The target was a putative Se/S carrier protein-like domain-containing protein from Clostridia.

Target sequence: MRADTYYMLSFESTHEAIAAQRRFKDRVPVCVMPTLRAVQAGCGISLRVEAQDAKKLKAAIPNGLEAGWRLFWVQGGAPVKIEAEDL

Starting nanobody, numbered sequentially like the target: QVQLQESGGGLVQAGGSLRLSCAASGSVSKIKAMGWYRQAPGKQRELLASILKSGNSWYADSVKDRFTISRDNAKNTVYLQINSLKPEDTAVYYCNSVILGPGGRPVEYWGQGTQVTVSS

Predicted starting complex, target first:
Amino acid sequence: MRADTYYMLSFESTHEAIAAQRRFKDRVPVCVMPTLRAVQAGCGISLRVEAQDAKKLKAAIPNGLEAGWRLFWVQGGAPVKIEAEDL
Amino acid sequence: QVQLQESGGGLVQAGGSLRLSCAASGSVSKIKAMGWYRQAPGKQRELLASILKSGNSWYADSVKDRFTISRDNAKNTVYLQINSLKPEDTAVYYCNSVILGPGGRPVEYWGQGTQVTVSS
């Protein structure tokens, strides 16, 4: 059964979201999702990364998050802000 | 496999406080997150607070000014301090943990719950 926990990466602009999606192509499986309402972001779209792909995501951001990116652990619909080191 | 044991519930007057504890045993090194939920009769179980190994935490808006989650990593125990209690806080409080299981899939474990009853 698929768990209702995952990672969400939010952005300040749609341009940043699209650029991130392209950066992750063939490196990290990602899905576009609506940014969770509890998260204030400049962009209404975010990227979902399944929990089992955490290490692939970490490998794809070796220098950490870009400016304006925020990373969340989502549990029961609740976004907990985390840092790249928490992956 | 993780086992969770809650304690600290009971009967308390409105305005009072309780400290709930949740001791984890078993595969505790694999725990990614722990949290507290509650369920009142006839209502859906709701997430109140969550805490990661790092100490990063989250609170539901309904409780964030009255409840505090904390973690003692040496004891593998998570606490929920619940202050300024109101009759509407009456519920069974459940501890939850999330671990990464086979293939990195998240798996949830639950305690049996502890009753909190707030009298007016």

All structures and binding outcomes described here were predicted by computation, not measured.

The first variant, L52I in the binder's CDR2, outperformed the starting design in silico and became the best design so far. Leucine had packed against target W73, V80 and I82. Isoleucine kept only V80 and I82, and binder S50 lost its hydrogen bond to target Q75. These losses do not explain the gain, though the branched side chain may have fitted the hydrophobic patch better.

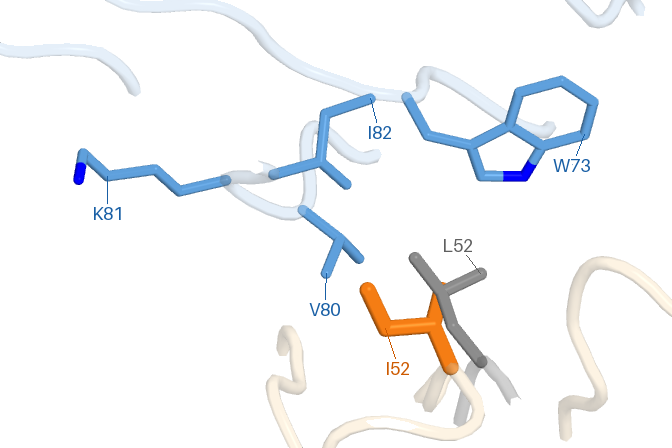
L52I beside target W73, V80, K81 and I82, with the old side chain gray, the new one orange and target residues blue. The close-ups each come from a single predicted structure, whose polar contacts are dashed; the text goes by what most predictions agree on, which may be fewer bonds.

Combining W58M in CDR2 with N96Q in CDR3 was computed to be unfavorable. Methionine retained tryptophan's contacts with target A78 and P79 and added V80, while glutamine preserved the hydrogen bond to target Q75. Binder K32 and I52 also gained contacts, so the decline had no obvious cause and could not be assigned to either swap.

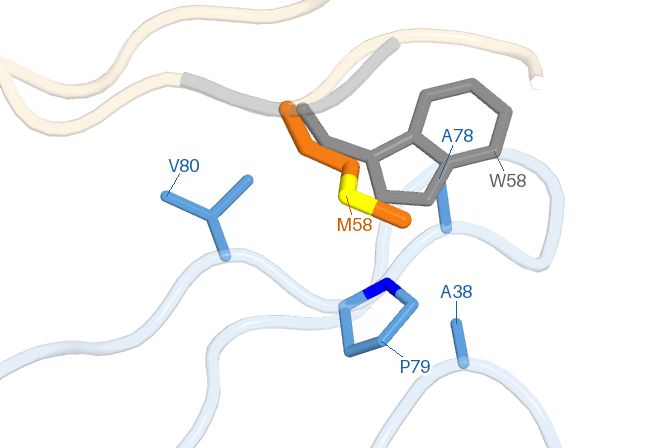
W58M with target A38, A78, P79 and V80.

With V98M and E108W, both in CDR3, the nanobody underperformed badly in silico. Valine had rested against target W73 and Q75, while glutamate only grazed target A3 and Q75. The variant could not be placed reliably, leaving the role of each larger side chain unknown.

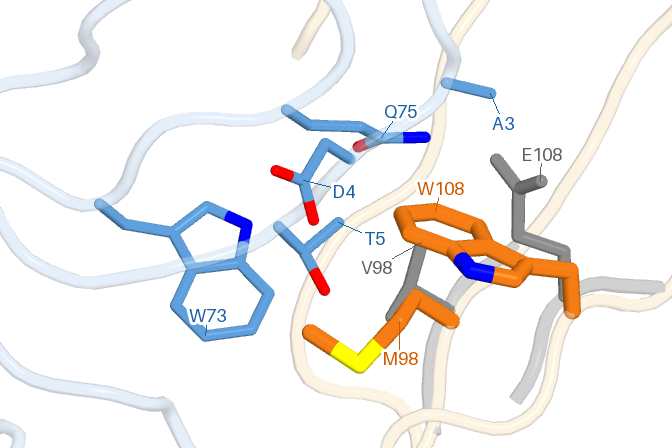
V98M and E108W laid onto the earlier design's pose, near target A3, T5, W73 and Q75.

V98F alone was computed to be strongly unfavorable. No dependable binding arrangement emerged, suggesting that valine's place against target W73 and Q75 could not accommodate an aromatic ring.

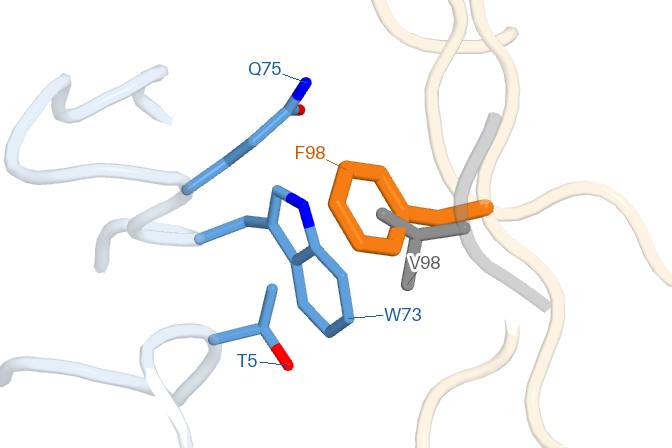
V98F with target T5, W73 and Q75.

The CDR3 swap G103E was essentially neutral in silico and was not kept. Glycine and glutamate both merely brushed target Q52, so the added charge apparently found no partner.

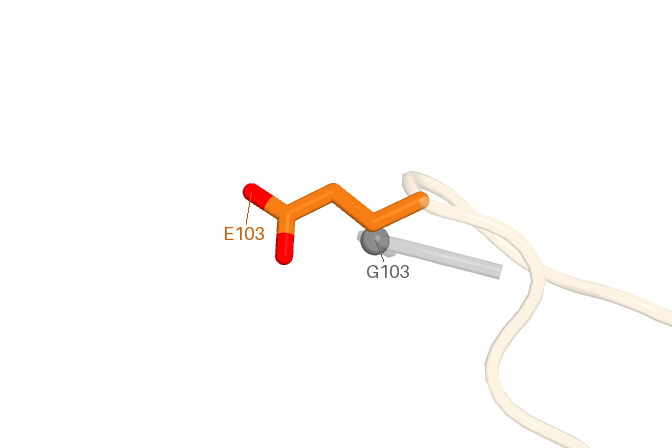
G103E, with no target residue close enough to be drawn.

N56W, in CDR2, underperformed the best design so far by a wide margin in silico. Asparagine had hydrogen-bonded to the backbone of target K81, in a strand. With tryptophan the complex became uncertain, perhaps because the bulky ring could not reproduce that short polar link.

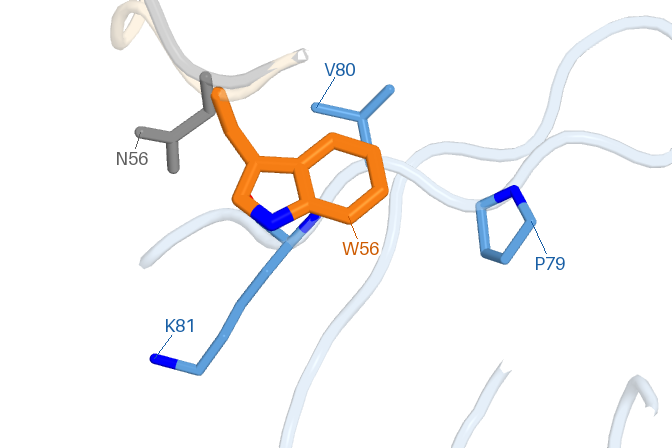
N56W laid onto the earlier design's pose, near target P79, V80 and K81.

The single swap W58V was computed to be unfavorable. Valine still met target A78 and P79 and added V80, and binder S50 regained its bond to target Q75. Tryptophan's broad face may have covered this nonpolar stretch better than a small side chain touching more residues.

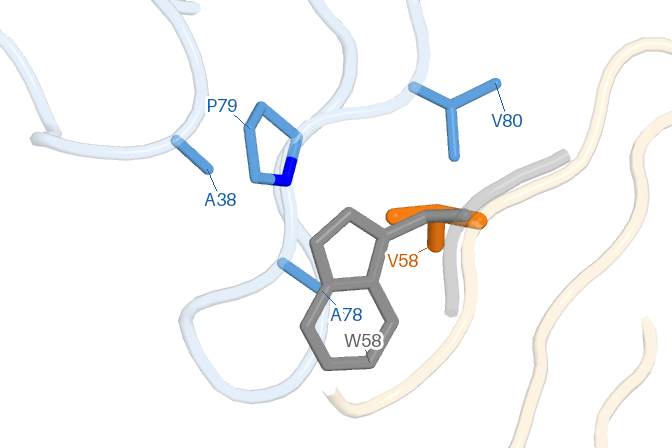
W58V with target A38, A78, P79 and V80.

R105K, in CDR3, made little computed difference and was set aside. Lysine kept arginine's positive charge and its marginal contact with target Q52.

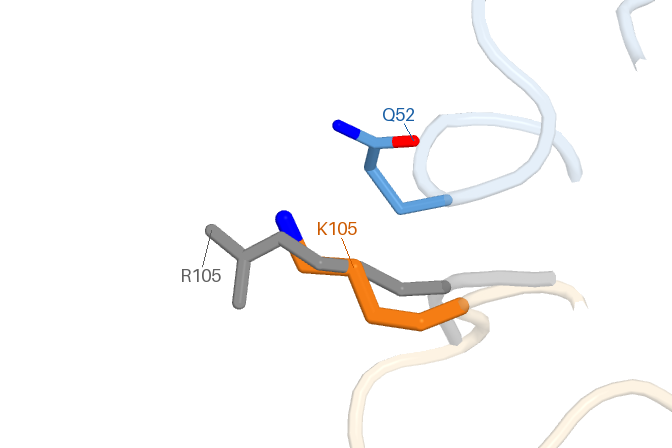
R105K with target Q52.

Pairing W58L with the CDR3 swap P106Q was computed to be highly unfavorable. Tryptophan had lain against target A78 and P79, and proline against target T5 and A51. Changing both nonpolar contacts left no credible model of the complex, and either swap could have been responsible.

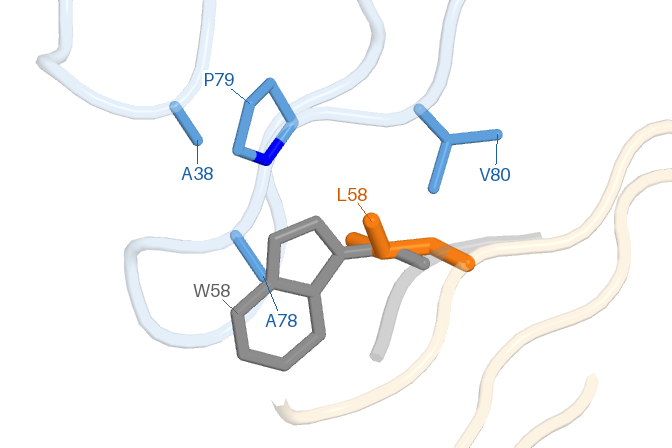
W58L with target A38, A78, P79 and V80.

A variant carrying N96Q and P106Y underperformed severely in silico. It replaced the asparagine bonded to target Q75 and the proline nestled against target T5 and A51, and its position on the target was unresolved. Proline may have braced the loop, but its role was not tested alone.

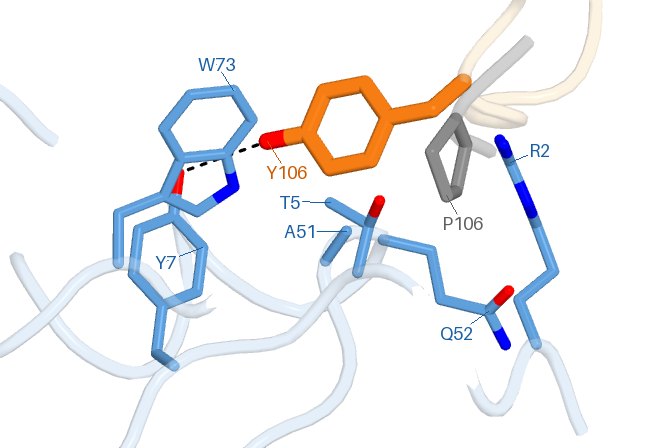
P106Y with target R2, T5, Y7, A51, Q52 and W73.

A33S, in CDR1, was computed to be favorable and joined L52I in the best design so far. Alanine had simply packed against target W73. Serine kept that contact and added hydrogen bonds to target W73 and Q75, while neighboring binder K32 gained packing and a hydrogen bond with target Y7. A small hydroxyl probably suited this spot because it could reach polar partners without crowding them.

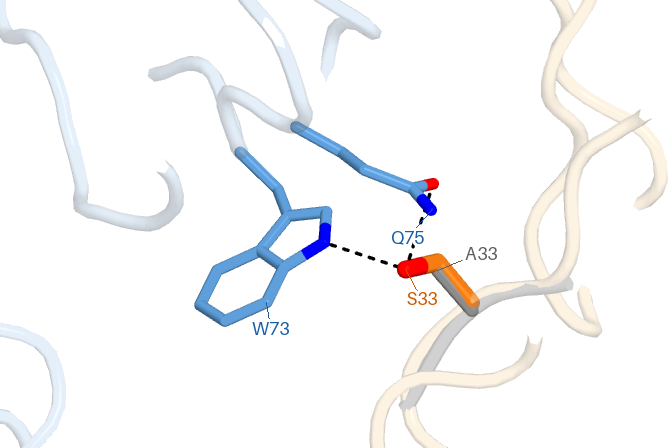
A33S with target W73 and Q75.

V98Q underperformed this new design in silico. Valine had packed against target T5, W73 and Q75, but glutamine held only Q75, and a new hydrogen bond from binder Y37 to Q75 did not compensate. Together with V98F, this pointed to a preference for a compact nonpolar side chain.

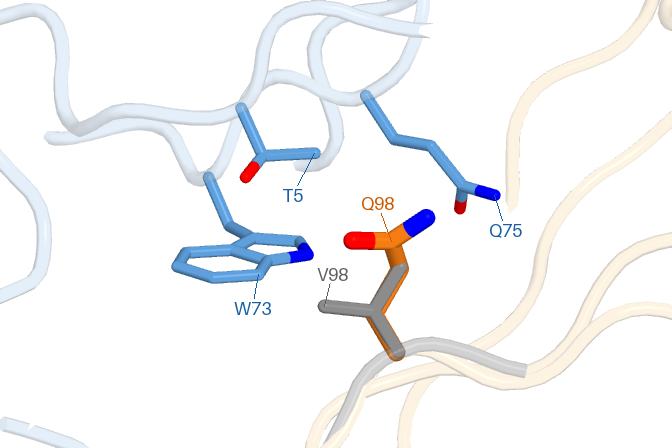
V98Q with target T5, W73 and Q75.

N56Q together with G104Y in CDR3 was computed to be very unfavorable. Where glycine had only skimmed target A51 and Q52, tyrosine packed against target Q52 and K55 and hydrogen-bonded to K55. However, glutamine lost asparagine's bond to the target K81 backbone, binder V98 lost its packing with target W73, and binder R105 lost its packing with target Q52.

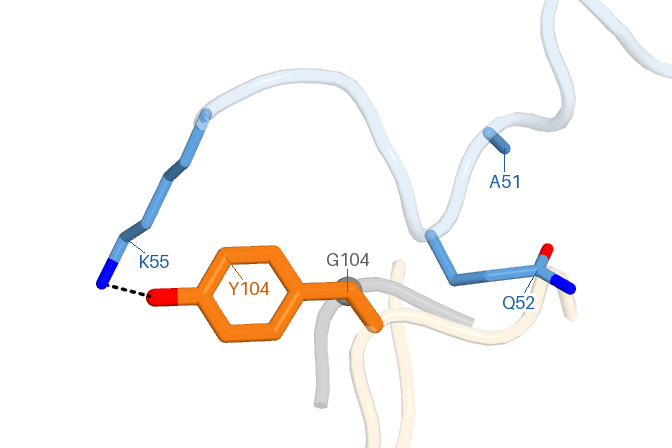
G104Y with target A51, Q52 and K55.

On its own, N56Q also underperformed sharply in silico, yielding no trustworthy complex. It could therefore have accounted for the preceding result without G104Y. Glutamine carries the same amide as asparagine, one carbon farther out, so the bond to the target K81 backbone seemed to depend on precise reach.

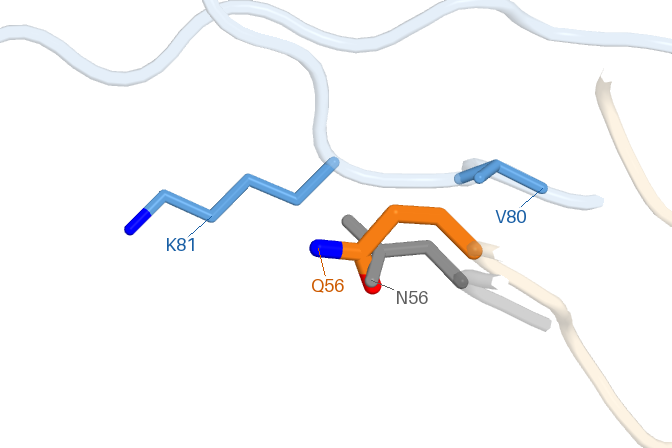
N56Q with target V80 and K81.

S50G, in CDR2, was computed to be unfavorable. Serine had lightly touched target Q75, A78 and V80, whereas glycine made no consistent contact, although binder I52 gained packing against target I82. Removing the side chain may have left a gap or loosened the binder's backbone.

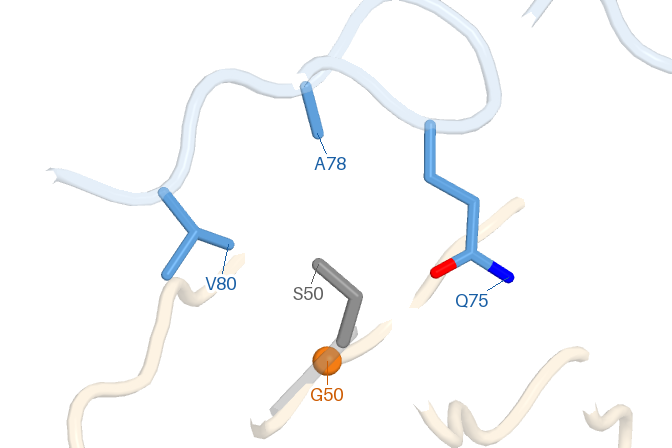
S50G with target Q75, A78 and V80.

The combination of G35A in CDR1 and R105F in CDR3 outperformed the best design so far in silico, and both swaps were kept. Alanine, like glycine, lay just within reach of target Q75, and phenylalanine packed against target Q52 as arginine had. The contacts thus offered no explanation. A stiffer backbone or a flat ring against the glutamine might have helped, but neither swap was isolated.

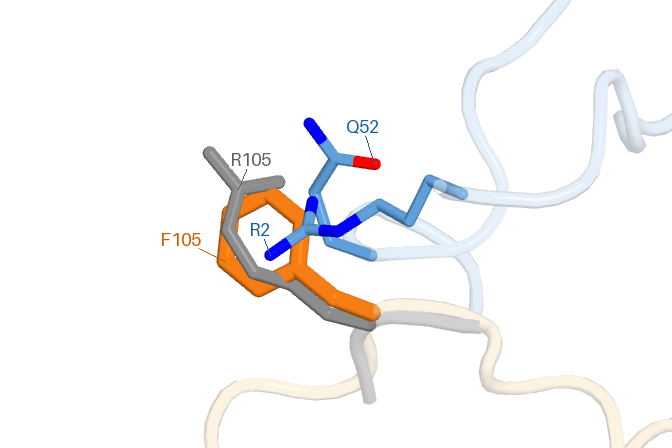
R105F with target R2 and Q52.

L100Q, in CDR3, came out about even in silico and was not carried forward. Leucine's faint contacts with target A51 and W73 disappeared, suggesting that they had contributed little. Elsewhere, binder S33 gained packing against target W73 while binder K32 lost it against target Y7.

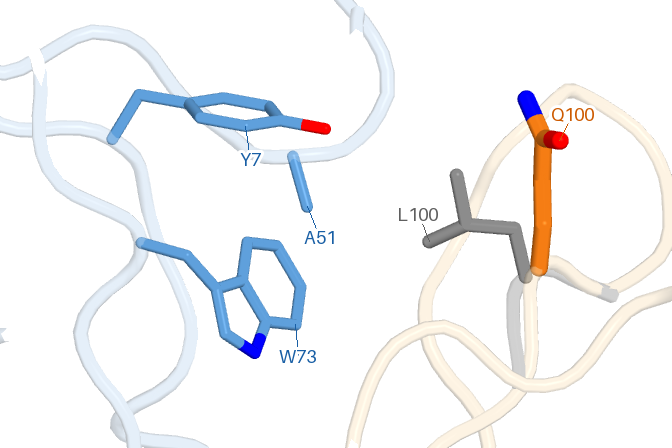
L100Q with target Y7, A51 and W73.

The best design overall carried A33S, G35A, L52I and R105F. It far outperformed the starting nanobody in silico, and its interface was predicted with confidence.

Final sequence: QVQLQESGGGLVQAGGSLRLSCAASGSVSKIKSMAWYRQAPGKQRELLASIIKSGNSWYADSVKDRFTISRDNAKNTVYLQINSLKPEDTAVYYCNSVILGPGGFPVEYWGQGTQVTVSS

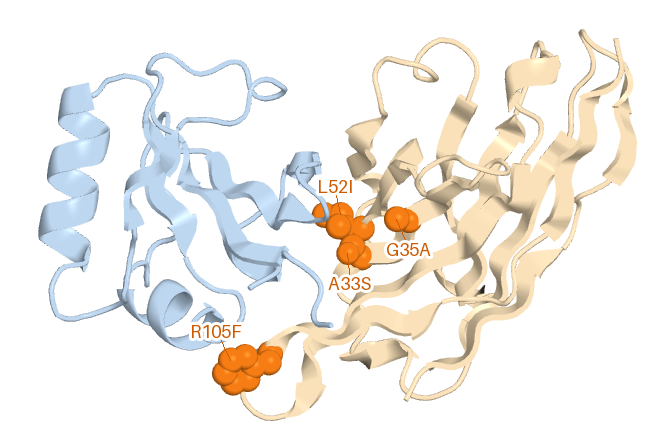
The final complex, with the target pale blue, the binder pale orange and side chains that differ from the start shown as orange spheres.

The predictions favored a binder that met the target's strands with closely fitted side chains. Around target W73 and Q75, that meant a small hydroxyl at binder position 33 and a compact nonpolar residue at 98, with N96 bonding to Q75. Binder K32 linked target Y7, W73 and the D86 backbone, though it was never varied. Along target A78 to I82, the preferred set was a broad aromatic at binder position 58, isoleucine at 52 and the short amide of N56 for the K81 backbone. Serine was favored over glycine at nearby binder position 50, and framework L47 rested against target G76.

In the final model, CDR3 also held the target's Q52 loop through a backbone hydrogen bond from G104 and packing from F105, which was favored together with A35, while binder P106 sat against target T5 and A51. The peripheral binder positions 100 and 103 tolerated the polar swaps tried. The predictions argued against lengthening or enlarging N56, putting an aromatic or polar residue at 98, and shrinking W58. They also gave reason for caution at P106, although it was only changed in pairs.